User: The target is an archaeal PqqD family protein, or possibly one domain of it.

Target sequence: MKELEGAYPVRLPVWWGRRGAAGPHPELKGVTGRFIVIRHPKKFKRFEGVLAKLLRAPKELRRPLDDMNSLLWELCDGTRNFEEICSFLDTTFHERIAPVEERTAAAITRFNQLGLIGLSQKPFDGEWECGPGIDPSGELDAPDEKLNLEWH

Starting minibinder, 91 residues: MDEDERIRRMTARRLREEALREEYRRFVEEISNPELRELAKRLIELQRRAGWIPNSIYLNIKRIMSAGNPERALRKHVRQFERHDARQRAQ

Backbone model:
């Protein structure tokens, strides 16, 4: 909780896209209220590569986010501190995200532990390549059309 | 309120951050390719100047070095942070 005081969460480079209809959301640039899906490439060690071939293991891991975590993800572009993010989430989801500070902090901490969000003590303008559809790994195939993902 | 507790929390945070800085310094020194090692050192400094906390610096470097083409990823990140740094100085 106090580690996040005044911090600016910022999405790290990872493939992500949007799907579904817009839910409730604030009127902010880059915030759509749609559901977020994050895709990661899988890496296999040499002996794991032989096993994966035999089992036809998937080449990617997919992380769909629920409506509250999707809005959180969209808000975390480096331009808003934790307190501002909590205010937007509170006015959007009300009782559903209560107590908002504790639940938002837990979500940001989990994203940080997964390597999906970095924390800065200053605003970060976000001009790096971490928008929807950008593949920083270069290892992902085109998204499965059945996922109905959009990424401009 | 409790000044002693506040001081203990500040000290613990400081020790954790120092440990993380030592850990990522060690990680970077173990990069065998000298060109990649120097790029990683540059990126760490740029991230620090941008205000990133030590845990975030470490996690980002580890992810980049695990990419399919770490050199391309490092050069791209260094350029992006250099642009950010230049814009901050121009303000």

What is the site like?

Reply: It spans strands, loops and helices of the target. Nonpolar residues such as V10, L12, L119 and F124 lie among polar and charged ones, including H40, N112, E129 and E139. All structures and binding effects here are a model's informed guesses, not measurements. The starting binder has no reliable placement on the target.

User: Up, down, or flat: binding after G to D at binder position 68?

Reply: Flat, by prediction. The new loop aspartate forms a salt bridge with target K43 but also lies near target E139, so attraction and repulsion may cancel. The starting sequence remains the best design so far.

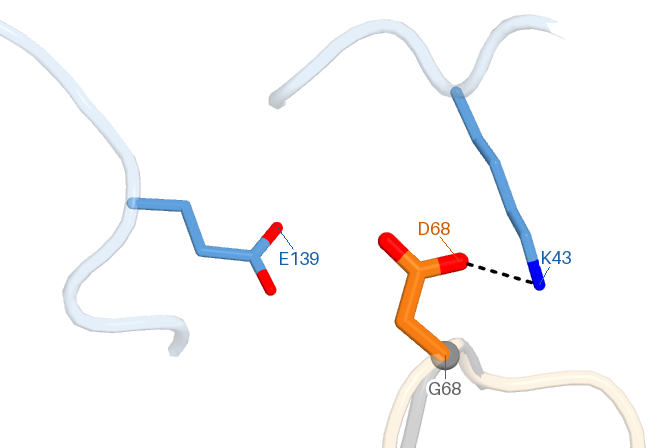
G to D at position 68 with target K43 and E139, the old binder laid onto the new pose, shows the old side chain in gray, the new in orange and target residues in blue. Only one of the repeated predictions is pictured each time, with dashes for its possible hydrogen bonds; the discussion ignores those that don't recur across predictions.

User: What are A to D at position 50, A to F at 67 and R to N at 87 likely to do to binding?

Reply: Likely nothing, as modelled. They add charge to binder helix 2, put a ring in a loop and remove charge from helix 4. Placement stays uncertain, and none is kept.

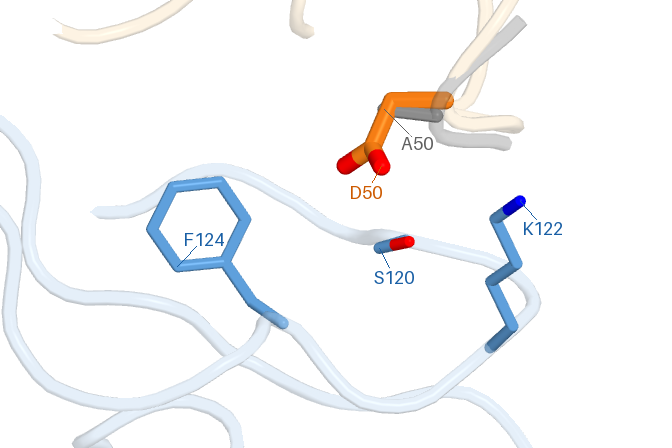
A to D at position 50 is shown with target S120, K122 and F124.

User: Does the mutant with S to E at position 56, F to Q at 81 and R to T at 87 hold on more tightly?

Reply: Seemingly not; its predicted grip loosens, and it is dropped. Binder helix 3 gains an acid, while helix 4 loses a ring and a positive charge. No dependable contacts explain the decline.

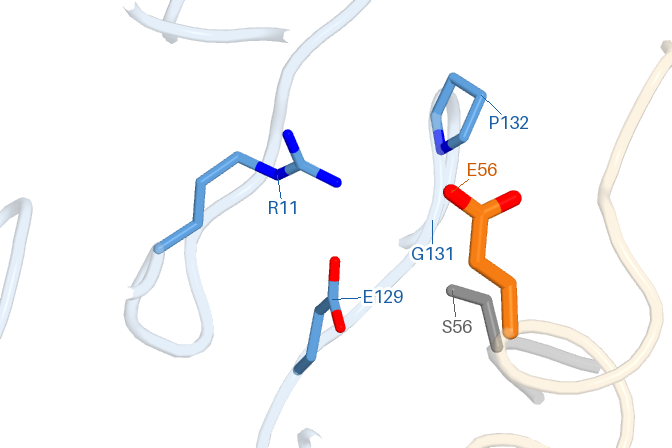
S to E at position 56 is shown with target R11, E129 and P132, the old binder overlaid on the new pose.

User: Up, down, or flat after R to H at position 83?

Reply: Predicted flat. A shorter, mostly neutral side chain in helix 4 leaves the binder without a settled position, so the starting design stays.

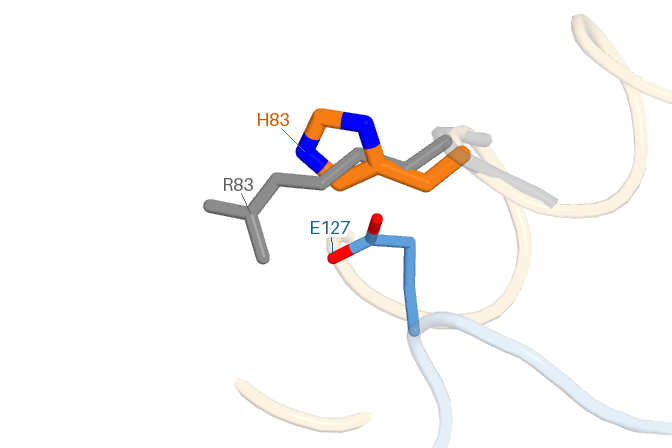
R to H at position 83 is shown with target E127.

User: What are G to D at position 51 and W to I at 52 likely to do?

Reply: They are expected to diminish binding, and neither is kept. This binder loop loses both glycine's flexibility and a broad aromatic surface. Either could matter, but the pose is too uncertain to tell.

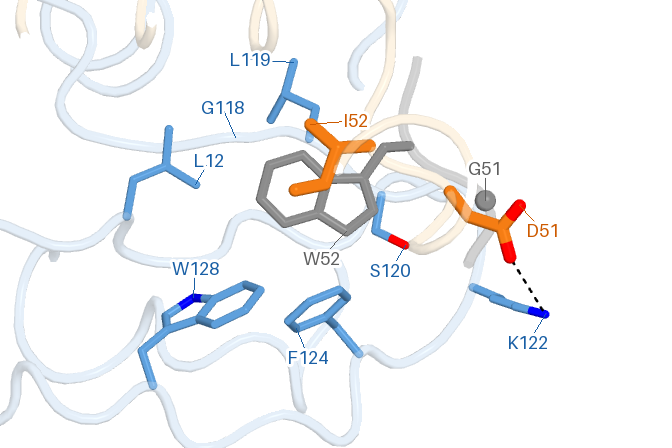
G to D at position 51 and W to I at 52 appear with target L12, L119, S120 and F124.

User: Do W to N at position 52 and H to F at 77 give a tighter hold?

Reply: Seemingly not; the modelled hold weakens. The loop's large ring becomes a small amide, and helix 4 becomes more hydrophobic. No trustworthy interface emerges to explain the result, and the mutant is set aside.

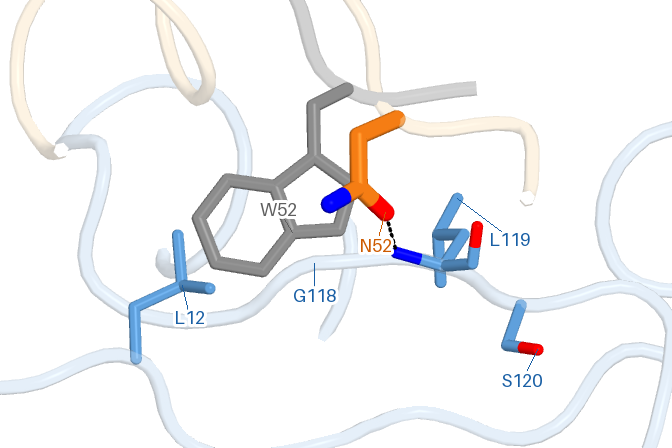
W to N at position 52 appears with target L12, G118, L119 and S120, the old binder overlaid on the new pose.

User: Which way does binding go after S to H at position 56 and G to Y at 68?

Reply: Down, by prediction, so both are discarded. Rings replace small residues in helix 3 and a loop. Crowding is conceivable, though there is no firm pose to show it.

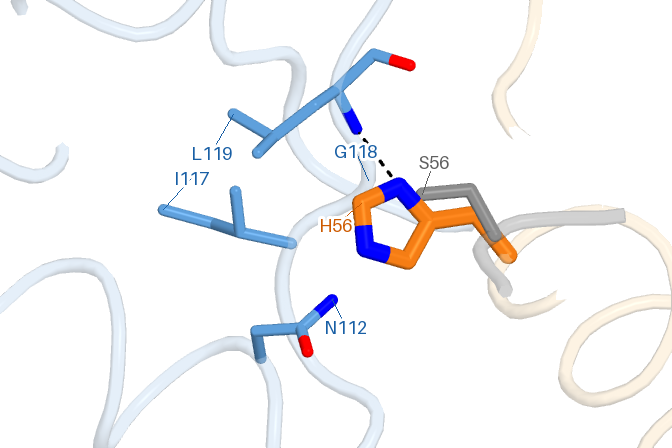
S to H at position 56 is shown with target N112, I117, G118 and L119.

User: What's S to M at position 56 likely to do alone?

Reply: Likely diminish binding, as computed. The contacts are unresolved, but this single substitution suggests that the helix 3 position suits a small hydroxyl group better than a long nonpolar chain. Serine stays.

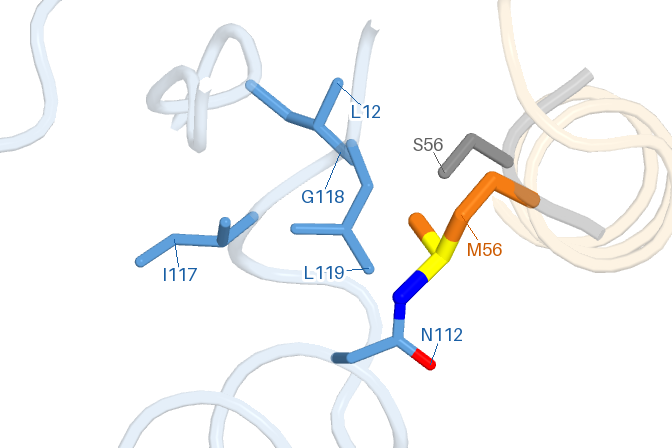
S to M at position 56 is shown with target L12, N112 and L119.

User: Does the mutant with S to A at position 56 and A to R at 67 grip more tightly?

Reply: Seemingly not; its predicted grip loosens, and it is dropped. Alanine is small, so bulk at 56 cannot be the cause. The missing hydroxyl or the loop's new charge might be, but the placement is unreliable.

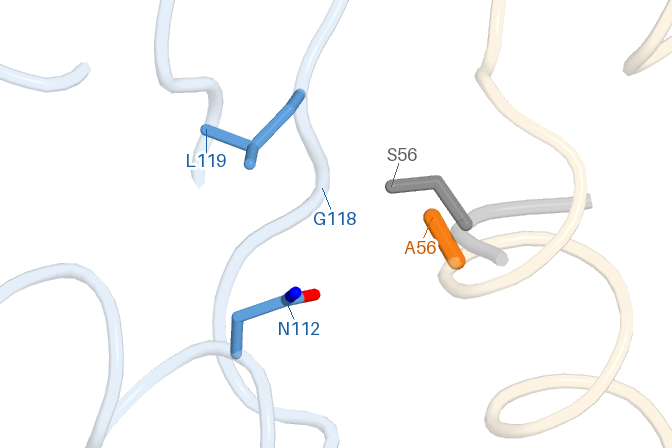
S to A at position 56 appears with target N112, G118 and L119.

User: Up, down, or flat after R to Q at position 9?

Reply: Flat in the prediction. The glutamine in binder helix 1 makes no lasting contact with the target, which fits the lack of effect. It is not kept.

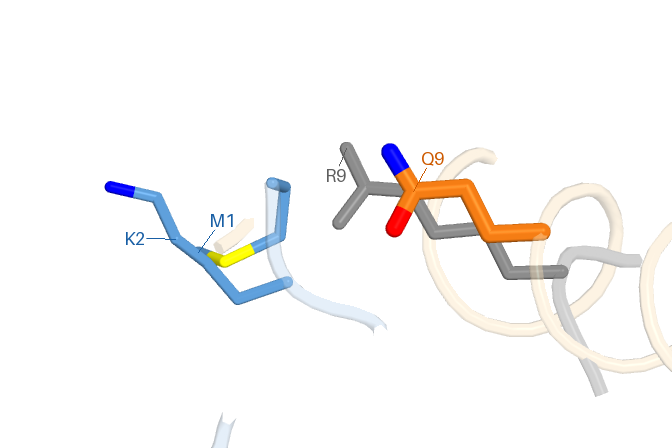
R to Q at position 9 is shown with target M1 and K2.

User: What's the likely effect of S to A at position 56, F to M at 81 and R to K at 83?

Reply: Weaker predicted binding, so the starting sequence is still the best design so far. The helix 4 substitutions preserve hydrophobicity and charge, and no clear pose explains the loss. Every mutant lacking binder S56 has fared worse, though usually with other substitutions alongside.

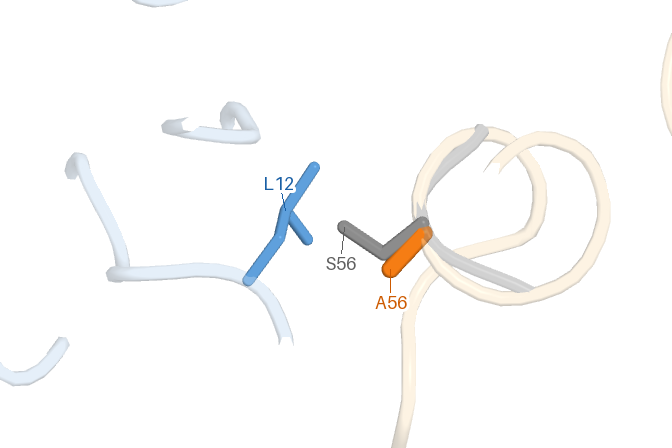
S to A at position 56 appears with target L12, the old binder overlaid on the new pose.

User: Does the mutant with W to F at position 52 and K to V at 76 hold on more tightly?

Reply: Seemingly yes, by a large predicted margin, and it becomes the best design so far. The previously unsettled binder now has a defined interface. Its loop residue F52 nestles against target V10, G118, L119, S120 and F124, while V76 in helix 4 meets target P136. Both put nonpolar side chains on largely nonpolar surfaces, which plausibly helps, but neither can take sole credit.

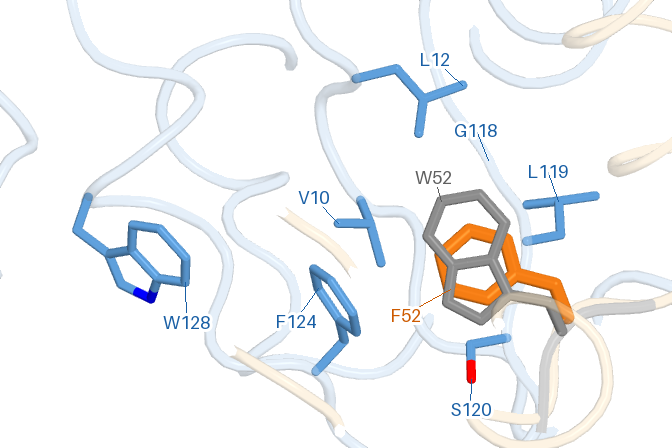
W to F at position 52 is shown with target V10, L12, G118, L119, S120 and F124.

User: On that design, is binding up, down, or flat after A to W at position 67?

Reply: Up, as predicted, and the substitution is carried forward. The loop alanine only grazes target K43, whereas tryptophan lies against target V14, H40 and L116, probably burying more surface.

Binder N60 and R63 also gain hydrogen bonds to the backbone of target G115 and Q113, respectively. Backbone hydrogen bonds from binder R49, A50 and N69 disappear, so the effect extends beyond the new ring.

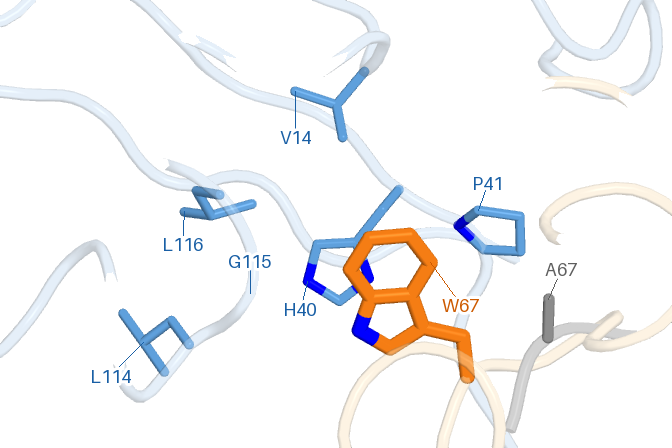
A to W at position 67 is shown with target V14, H40, P41 and L116.

User: What's N to M at position 60 likely to do?

Reply: It is expected to diminish binding, so asparagine stays in helix 3. Both residues touch target L12, but methionine cannot reproduce the hydrogen bond to the backbone of target G115. Binder W67 also shifts from target V14 to P41, and binder G68 and N69 lose hydrogen bonds to target P41 and E139. The cost may come from these changes together.

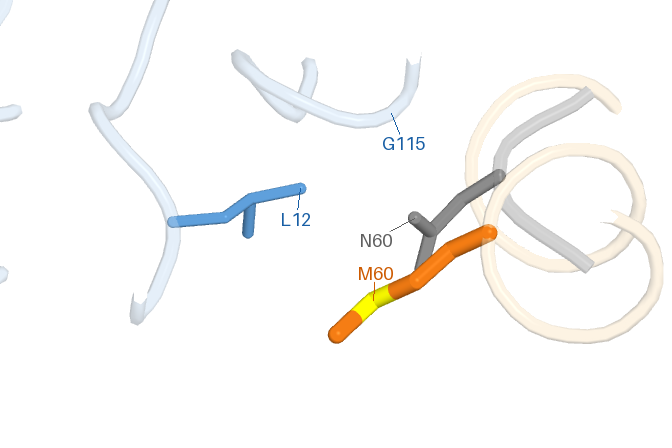
N to M at position 60 appears with target L12 and G115.

User: Do W to E at position 67 and H to F at 77 tighten the hold?

Reply: Seemingly not; the predicted hold is far weaker, and both are rejected. Glutamate loses tryptophan's contacts with target V14, H40 and L116 and finds no stable replacement. Hydrogen bonds from binder N60, R63 and G68 go too. Position 77 in helix 4 touches target P13 either way, so losing the tryptophan is the likelier cause, although this mutant does not isolate it.

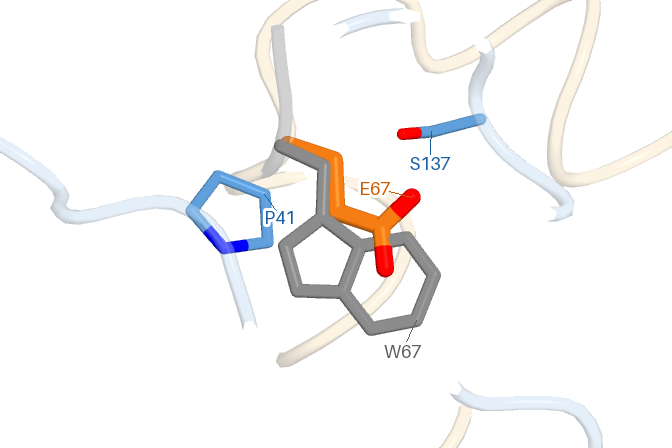
W to E at position 67 appears with target P41 and S137, the old binder overlaid on the new pose.

User: Up, down, or flat after L to P at position 59, R to A at 63 and V to A at 76?

Reply: Computed flat, so the best design so far is unchanged. In binder helix 3, P59 keeps contact with target N112 but not Q113, and A63 retains only target L114. Binder A76 just brushes target P136.

Smaller side chains and a proline within a helix might seem costly. New contacts may compensate: binder F52 reaches target L12, and binder N55 hydrogen-bonds to target E3.

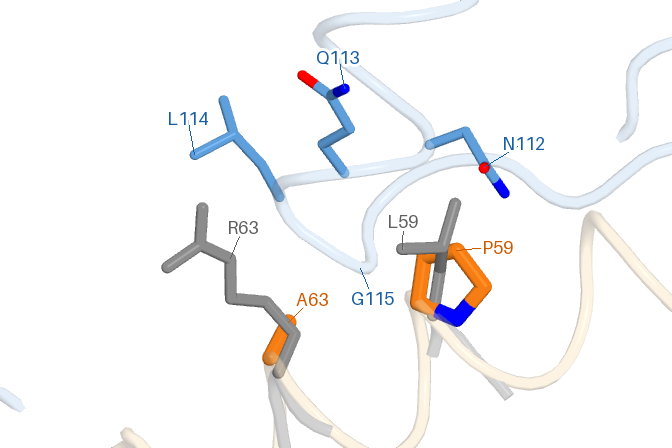
L to P at position 59 and R to A at 63 appear with target N112, Q113, L114 and G115.

User: What are L to A at position 20, R to A at 63 and H to Y at 84 likely to do?

Reply: Likely enhance binding, as modelled, and all three are carried forward. In binder helix 4, Y84 keeps histidine's contact with target F124 and extends to G126. Binder A63 still touches target L114 but gives up arginine's hydrogen bond to target Q113. Position 20 in helix 1 has no persistent target contact before or after.

Elsewhere, binder F52 gains target L12, binder W67 trades target V14 for G115, and binder N60 loses its bond to target G115. A better overall fit may outweigh the lost bonds, but no single substitution is shown to be responsible.

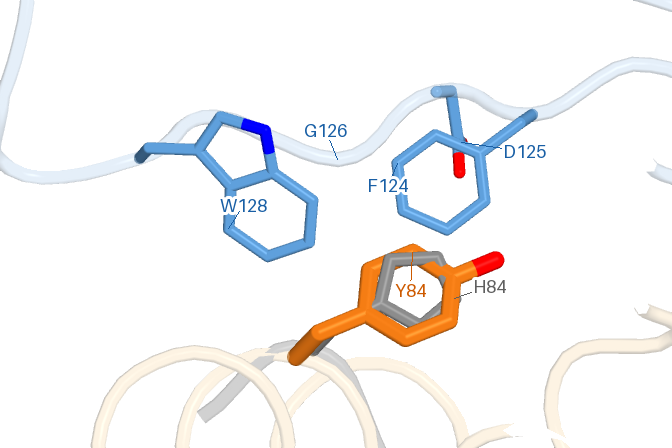
H to Y at position 84 is shown with target F124, D125, G126 and W128.

User: Does the mutant with F to W at position 52 and Y to H at 84 hold on more tightly?

Reply: Seemingly not; its predicted grip stays similar, and it is not adopted. Binder W52 covers much the same patch as phenylalanine, apart from target L119. Binder H84 keeps target F124 and touches D125 instead of G126. Either ring may therefore serve at each position, unless the effects offset, which cautions against crediting the earlier gains to F52 or Y84 alone.

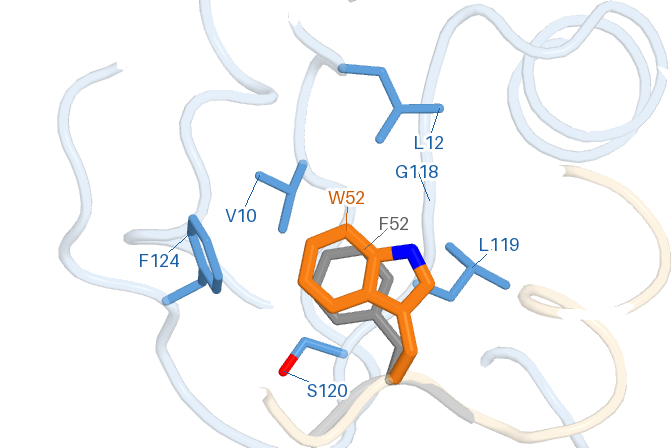
F to W at position 52 is shown with target V10, L12, G118, L119, S120 and F124.

User: Which design is best overall?

Reply: The one with L to A at position 20, W to F at 52, R to A at 63, A to W at 67, K to V at 76 and H to Y at 84. It is predicted to bind far better than the start, with a confidently modelled interface.

Final sequence: MDEDERIRRMTARRLREEAAREEYRRFVEEISNPELRELAKRLIELQRRAGFIPNSIYLNIKAIMSWGNPERALRVHVRQFERYDARQRAQ

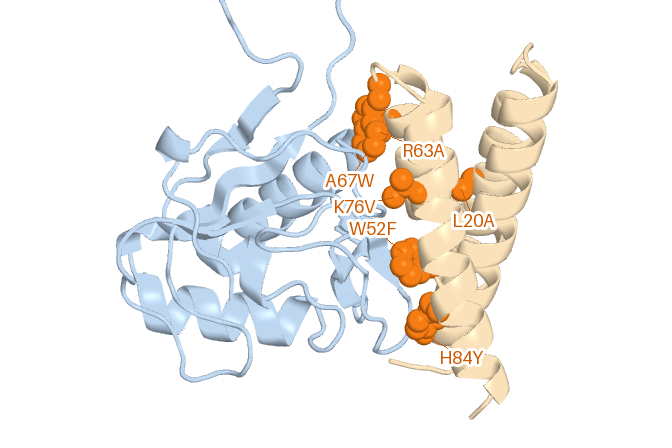
The whole final complex shows the target in pale blue and the binder in pale orange, with side chains that differ from the start as orange spheres.

User: What does this target want from a binder?

Reply: The predictions favor aromatic residues in the binder's loops. Tryptophan at 67, against target H40, P41 and G115, has the clearest individual support. Position 52 suits phenylalanine, or apparently tryptophan, over target V10, L12 and F124. Beside it, binder G51 and I53 make backbone hydrogen bonds along target L119 to Q121.

In helix 3, they favor compact polar residues: serine at 56, bonding to target N112 and the L119 backbone, and asparagine at 60, against target L12. Alanine suffices at 63.

The favored helix 4 sets V76 on target P136, F81 on target L12 and W128, and a ring at 84 on target F124. Binder R72 and R83 form salt bridges with target E139 and E129. These contacts' separate contributions are unclear.

The predictions argue against replacing binder S56 or putting methionine at 60. Judging from combined substitutions, they also discourage a nonaromatic residue at 52 and, especially, an acid in place of W67.